Designing a nanobody against a MerR family regulator

The target is a MerR family transcriptional regulator from Actinocatenispora, or possibly one domain of it. The binder is a 121-residue nanobody, numbered sequentially along its chain rather than by an antibody scheme.

Target sequence: MTELLDIAEVARRSGVSASALRFYERKGLLEADARHGLRRAYRPEVLARLARIRAAQTAGFTLRQIAEILADRPADAALRRLLRDQATTIDAQIERLTEIRDGLRHATTCRHQPLSTCPHFLAAGTDAHR

Starting nanobody: QVQLQESGGGLVQAGGSLRLSCAASGRTDLIDSEGWYRQAPGKERELVATISSGGSTNYADSVRGRFTIARDNAKNTVYLQMNSLNPEDTAVYYCNARAMNSRTEEYEDYWGQGTQVTVSS

Co-folded model of the target and the binder:
Amino acid sequence: MTELLDIAEVARRSGVSASALRFYERKGLLEADARHGLRRAYRPEVLARLARIRAAQTAGFTLRQIAEILADRPADAALRRLLRDQATTIDAQIERLTEIRDGLRHATTCRHQPLSTCPHFLAAGTDAHR
Amino acid sequence: QVQLQESGGGLVQAGGSLRLSCAASGRTDLIDSEGWYRQAPGKERELVATISSGGSTNYADSVRGRFTIARDNAKNTVYLQMNSLNPEDTAVYYCNARAMNSRTEEYEDYWGQGTQVTVSS
Repeated sequence: MTELLDIAEVARRSGVSASALRFYERKGLLEADARHGLRRAYRPEVLARLARIRAAQTAGFTLRQIAEILADRPADAALRRLLRDQATTIDAQIERLTEIRDGLRHATTCRHQPLSTCPHFLAAGTDAHR
Repeated sequence: QVQLQESGGGLVQAGGSLRLSCAASGRTDLIDSEGWYRQAPGKERELVATISSGGSTNYADSVRGRFTIARDNAKNTVYLQMNSLNPEDTAVYYCNARAMNSRTEEYEDYWGQGTQVTVSS
């Protein structure tokens, strides 16, 4: 028999606020266990679903897109294109952040004074976007 | 982030009608409910009508039966149809949206700049 979690326990374990949990439920992204009558109770699988919702939001998807991504059906060509395009966007972000991270690491051993004169430190913050 | 733009205010004679519009842009998928408030000179801002994302409506007693709030989801626009206007309806009308902030996971209220409605006798 699977133990059910109340909203406070879900919030504590997932790091998602109780108000955000109710909001996701109203938007149709998660469901409380209907068998618990007046009290909201959730199956433990909700924790994995919330992690997927948060990851998809971090990836830049809207709630409508997340509903399509998490739907229990095969992805169509339009959904695959959406995912591919967003992955490309994320690749650009990774490249930008990698340059920033490398500049910071260089600055820990760099002898330039002030550090603002270090070409790797200055370049990582601005010129990569132009 | 959510931006709201009101339109449709103006001058109308008592007994007349106006329709206010509030177009939302930005992260409108995060909106949980929308509404209209008004503020007359020398008074506090008061609720006029609300509509939830599920379509449930609520009205202040002073406007029930005369005003109707409706949402066009395709246009991300909320309307306030105001009928049988009287001079006591004169106020600046503000559109409000209550939306989840995706970073803080807390509700925030967003407001338009307001639109003047003036009802002459």

The site is mostly helical. It takes in target residues S19, A20, F23, Y24, R26 and K27 on one stretch and R54, Q57, T58 and L63 further along, with V16, F61 and T62 in loops. The nanobody initially meets it through CDR1 and CDR3. All structures here are modeled, and every binding effect is a prediction drawn from them, not a measurement. Each round alters the best design so far, the incumbent, and is judged against it.

Round 1. The change is L30P, in CDR1, where the leucine rests against target F23 and L63. With it in place, the binder is predicted to bind far worse, and the starting design stays. The variant has no reliable placement on the target. Proline shortens the hydrophobic reach and constrains the backbone, and either could unseat the loop.

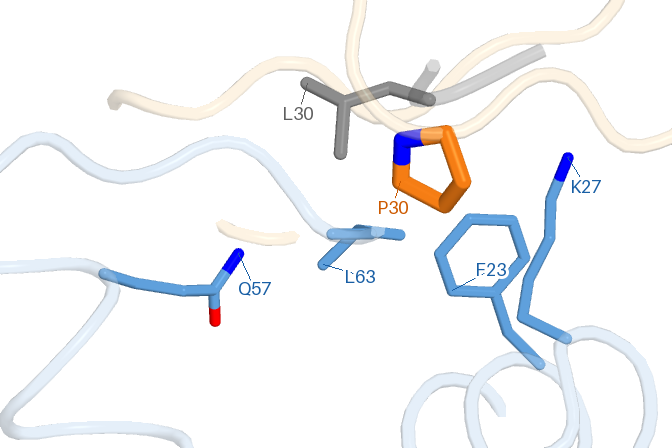
L30P, laid onto the earlier design's pose near target F23, K27, Q57 and L63; in the close-ups the old side chain is gray, the new one orange and target residues blue. Dashes in these pictures mark polar contacts in a single prediction; the text counts only contacts that most of the models share.

Round 2. S102P replaces a CDR3 serine that makes no consistent contact with the target. This binder is a stronger predicted hit and becomes the incumbent. The proline only grazes target Q57. Elsewhere, binder R27 settles against target T62, while the backbone of binder E105 loses its hydrogen bond to target S17. With so little direct contact, I suspect the proline helps by stiffening CDR3 in a useful shape.

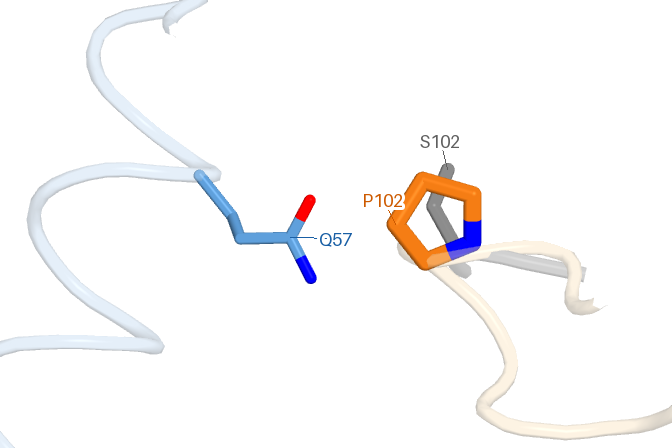
S102P with target Q57.

Round 3. R27Y replaces the CDR1 arginine that now lies against target T62. The variant is expected to bind much less strongly than the incumbent and is dropped. The tyrosine finds no lasting contact. Binder D29 gains packing with target L63, M100 with target S19, and E105 recovers its bond to target S17, evidently without compensating. A rigid ring may be unable to follow the arginine's path to T62.

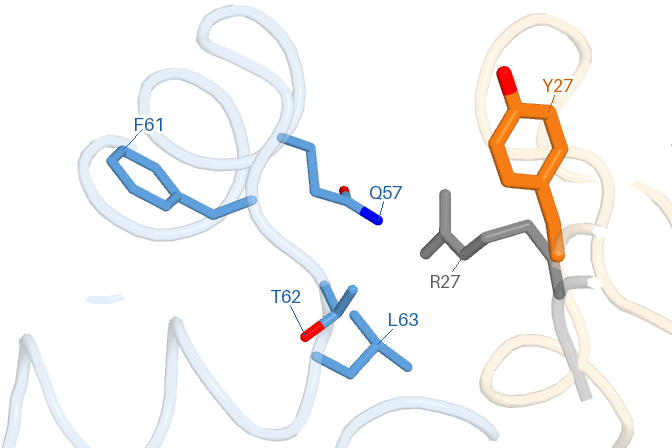
R27Y with target Q57, F61, T62 and L63.

Round 4. L30A+I31L alters neighbors in CDR1: L30 touches target L63, and the backbone of I31 hydrogen-bonds to target K27. The predicted call is a large reduction in binding, so neither change is kept. The model cannot place this binder with confidence. Alanine removes most of a hydrophobic contact, which makes it the natural suspect, but the pair does not separate the effects.

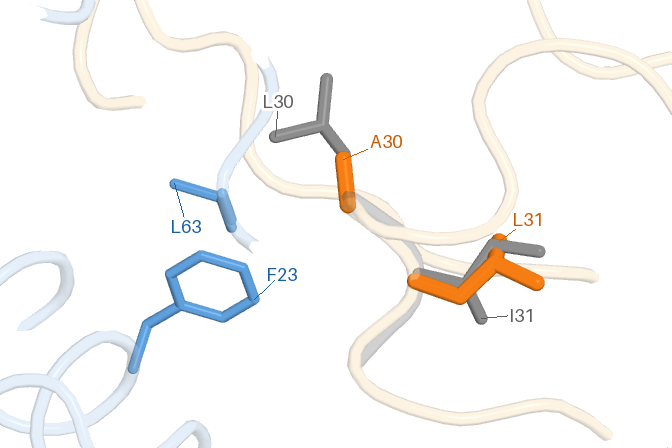
L30A+I31L with target F23 and L63.

Round 5. S53D+R103I combines a change in CDR2, where the serine just brushes target K27, with one in CDR3, where the arginine has no regular partner. The models suggest a better binder, and both changes go forward. D53 forms a salt bridge with target K27, while I103 still makes no lasting contact. The new charge pair is an attractive explanation, though removing an arginine near a basic site could also help, and neither change is tested alone.

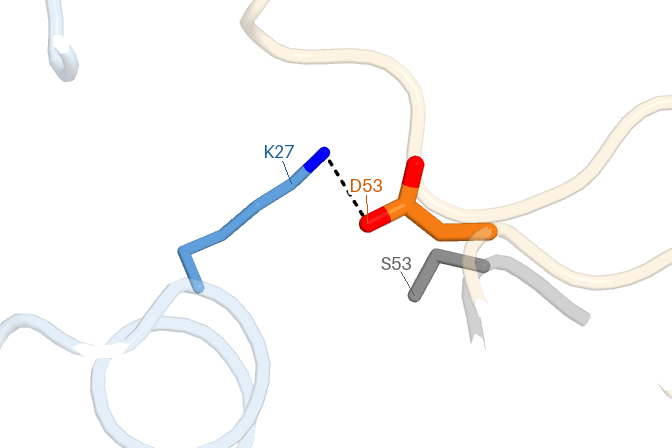
S53D with target K27.

Round 6. I31L is tried by itself, at the position whose backbone hydrogen-bonds to target K27. Its computed affinity trails that of the incumbent, and isoleucine stays. The backbone bond survives, while binder E105 trades a hydrogen bond with target Y24 for one to the backbone of target S17. The local contacts do not explain the loss; isoleucine's branching may support the loop's shape. The milder penalty here suggests that L30A contributed to the larger one in round 4.

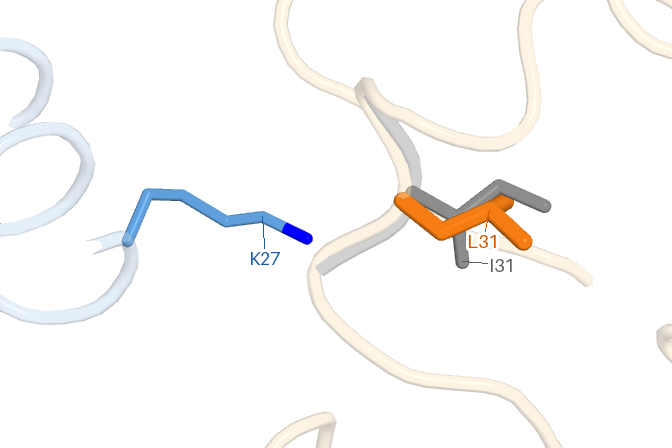
I31L with target K27.

Round 7. D53K reverses the charge of the CDR2 residue that pairs with target K27. With lysine in place, the binder is predicted to bind far worse, and D53 is retained. No dependable complex emerges. A lysine would forfeit the salt bridge and bring positive charge toward target R26 and K27. That fits a preference for an acid here, without telling us how much of round 5's gain it supplied.

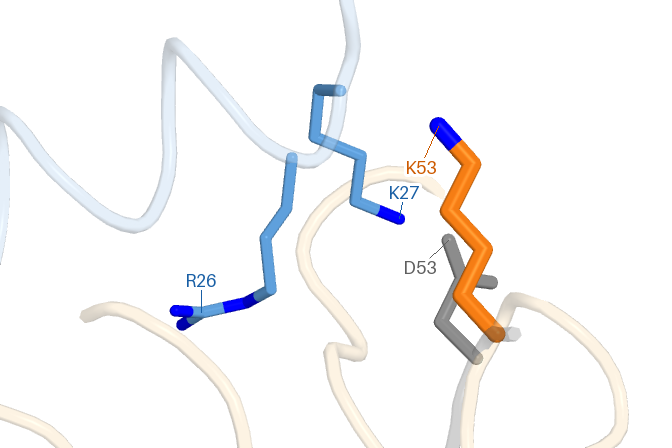
D53K with target R26 and K27.

Round 8. D29E lengthens a CDR1 aspartate that lies against target T62, hydrogen-bonds through its side chain to the backbone of target L63, and through its own backbone to target K27. This binder is a much weaker predicted hit and is set aside. Its position on the target is uncertain. Since the charge is preserved, geometry is the likely issue: an extra methylene could carry the carboxylate past the L63 backbone.

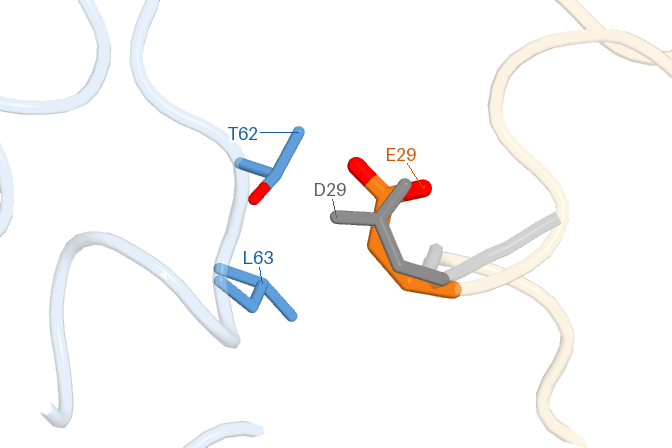
D29E with target T62 and L63.

Round 9. L30N puts a polar residue of similar size where leucine meets target F23 and L63. The variant is expected to bind far less strongly, so the incumbent stands. The asparagine makes only glancing contact with those residues. An amide is costly to strip of water and gains little from a nonpolar surface. Together with the proline result, this suggests that the position needs a full hydrophobic side chain.

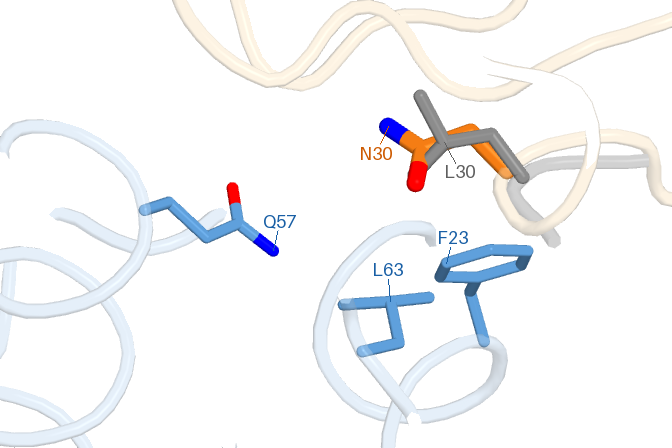
L30N with target F23, Q57 and L63.

Round 10. D29Q substitutes a longer, neutral amide for the aspartate that contacts target K27, T62 and L63. The prediction is sharply reduced binding, and the change is discarded. The model settles on no convincing arrangement. Glutamine can still accept a hydrogen bond, but it has glutamate's extra length and no charge, so it probably cannot reproduce the fit against the L63 backbone.

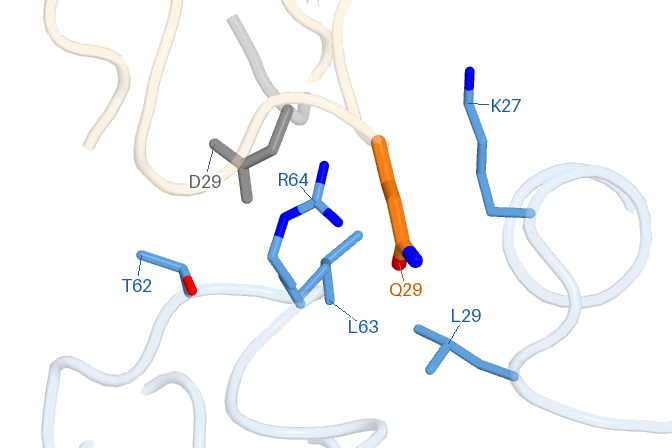
D29Q with target K27, L29, T62, L63 and R64.

Round 11. D29L makes the same position hydrophobic, replacing the side chain that lies by target T62 and bonds to the L63 backbone. By the models this is a much worse binder, and aspartate remains. There is no trustworthy bound structure to inspect. Leucine has roughly the shape of aspartate but cannot accept a hydrogen bond, so shape alone appears insufficient.

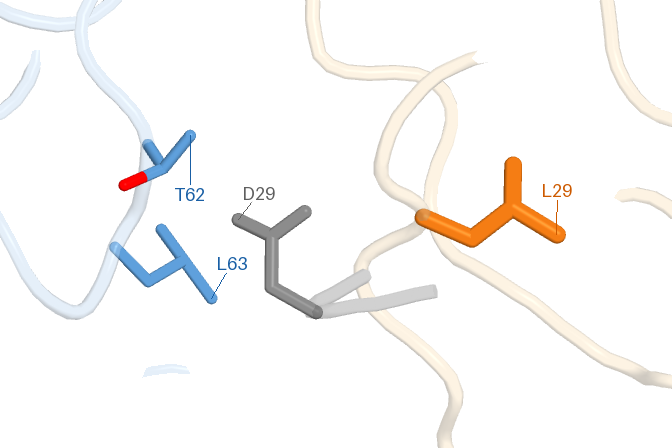
D29L, laid onto the earlier design's pose, with target T62 and L63.

Round 12. D29S+L30A shrinks both the aspartate that contacts target K27, T62 and L63 and the leucine that meets target F23 and L63. The computed affinity falls far below the incumbent's, and neither change is kept. The binder's placement is unresolved. The pair probably loosens the polar and the hydrophobic hold on L63 together, though the loss cannot be divided between them.

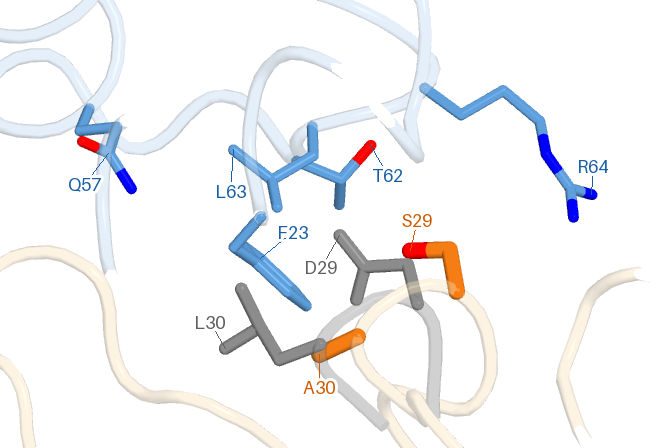
D29S+L30A with target F23, Q57, T62, L63 and R64.

Round 13. R27K keeps the positive charge of the binder arginine that rests against target T62. With this change, the binder is predicted to bind far worse, so arginine stays. The lysine makes no persistent contact. Binder D29 gains packing with target L63, and E105 again exchanges its bond to target Y24 for one to the S17 backbone. Neither lysine nor tyrosine holds T62, which suggests that arginine's reach and flat guanidinium group matter beyond its charge.

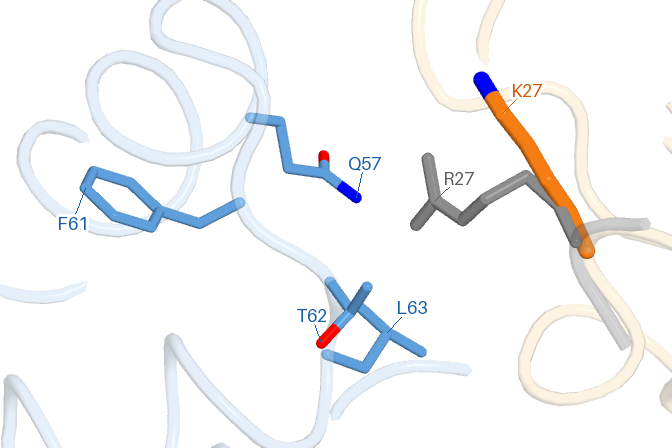
Binder R27K with target Q57, F61, T62 and L63.

Round 14. Y107F removes the hydroxyl from a CDR3 tyrosine that lies against target F23 and hydrogen-bonds to target R26. This binder is a stronger predicted hit and takes over as the incumbent. The bond to R26 is gone, but the ring now contacts target S19 and A20 as well as F23. Binder M100 and E105 both gain packing with target Y24, while L30 loses touch with F23. Freed of its polar tether, the ring probably sits more snugly on the helix, which seems to outweigh the lost bond.

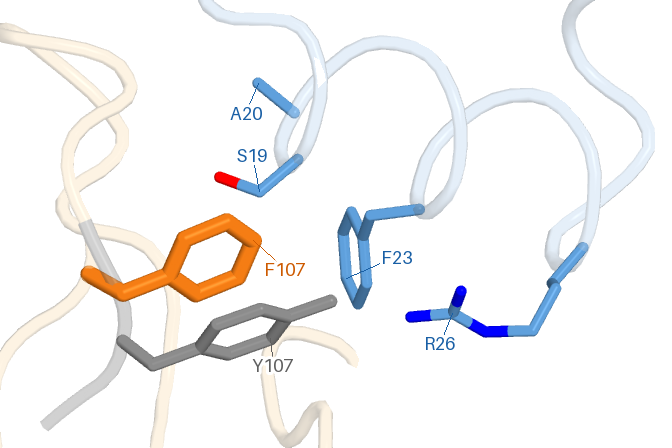
Y107F with target S19, A20, F23 and R26.

Round 15. R27K+D32T changes the binder arginine beside target T62 and the CDR1 aspartate that touches target F23 and forms a salt bridge with target R26. The variant is expected to bind much less strongly and is not carried forward. The lysine again lacks a stable contact. T32 keeps F23 but offers R26 only a hydrogen bond, and binder D53 loses its salt bridge to target K27. Weaker charge pairing may contribute, but R27K alone was already costly in round 13, so the threonine's share is unknown.

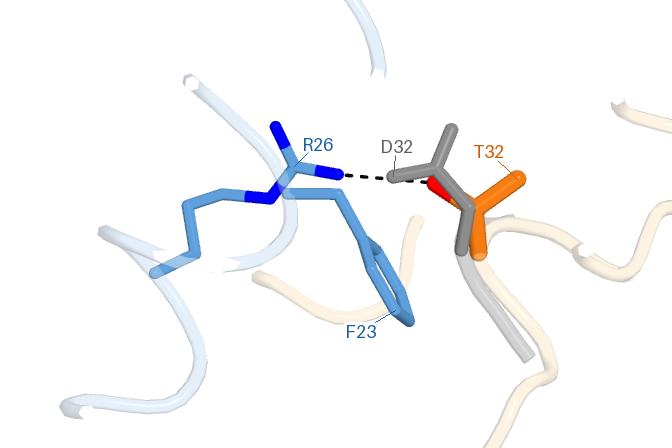
D32T with target F23 and R26.

Round 16. D29I+F107W replaces the aspartate that hydrogen-bonds to target K27 and L63, and enlarges the ring lying on target S19, A20 and F23. The predicted call is a large loss of binding, and the incumbent is unchanged. The model offers no credible docking. Isoleucine cannot bond to the L63 backbone through its side chain, which could be explanation enough. Tryptophan might also crowd the helix, but this pair cannot show that.

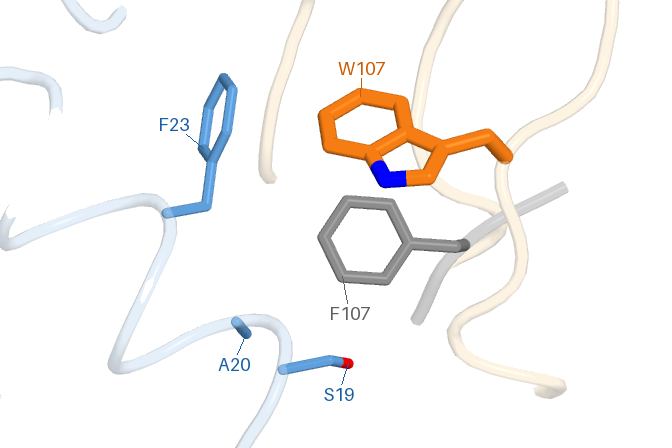
F107W with target S19, A20 and F23.

Round 17. D29S, on its own, puts a small hydroxyl side chain in place of the aspartate bonded to target K27 and the L63 backbone. The models indicate a far worse binder, and the change is dropped. No well-defined complex results. Serine can hydrogen-bond, but it is shorter and uncharged. Across the replacements tried here, the likeliest reading is that the site needs a carboxylate at just aspartate's reach.

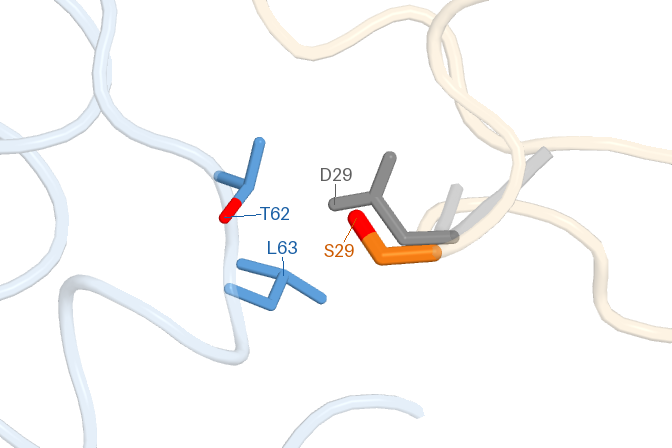
D29S with target T62 and L63.

The best design overall is the incumbent from round 14, carrying S53D+S102P+R103I+Y107F. It is predicted to bind far better than the starting nanobody, and its interface is modeled with confidence.

Final nanobody: QVQLQESGGGLVQAGGSLRLSCAASGRTDLIDSEGWYRQAPGKERELVATISDGGSTNYADSVRGRFTIARDNAKNTVYLQMNSLNPEDTAVYYCNARAMNPITEEFEDYWGQGTQVTVSS

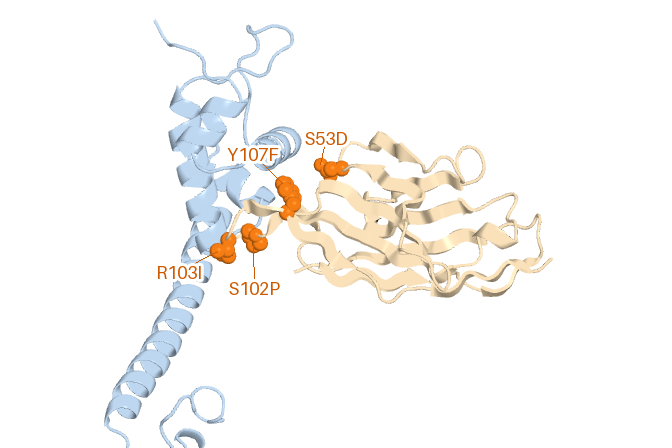
The whole final complex, with the target pale blue, the binder pale orange and the side chains that differ from the start as orange spheres.

The predictions favor a closely fitted CDR1 against target T62 and L63: arginine at binder position 27 to lie on T62, aspartate at 29 to bond to the L63 backbone, and leucine at 30 to cover the L63 side chain. Isoleucine is preferred to leucine at 31. Even conservative changes in this loop, such as R27K and D29E, carry large predicted penalties.

On the helix bearing target F23, the models favor hydrophobic coverage alongside acidic partners. Binder F107 covers target S19, A20 and F23, and M100 meets A20, F23 and Y24. Binder D32, D53 and E105 pair with target R26, K27 and R54, respectively, although M100, D32 and E105 are never varied alone. Proline is favored at 102, perhaps for loop shape, while I103 has no separately demonstrated benefit. What the predictions argue against is a positive charge at 53, a polar or shortened side chain at 30, and departing from the length and chemistry of the residues at 27 and 29.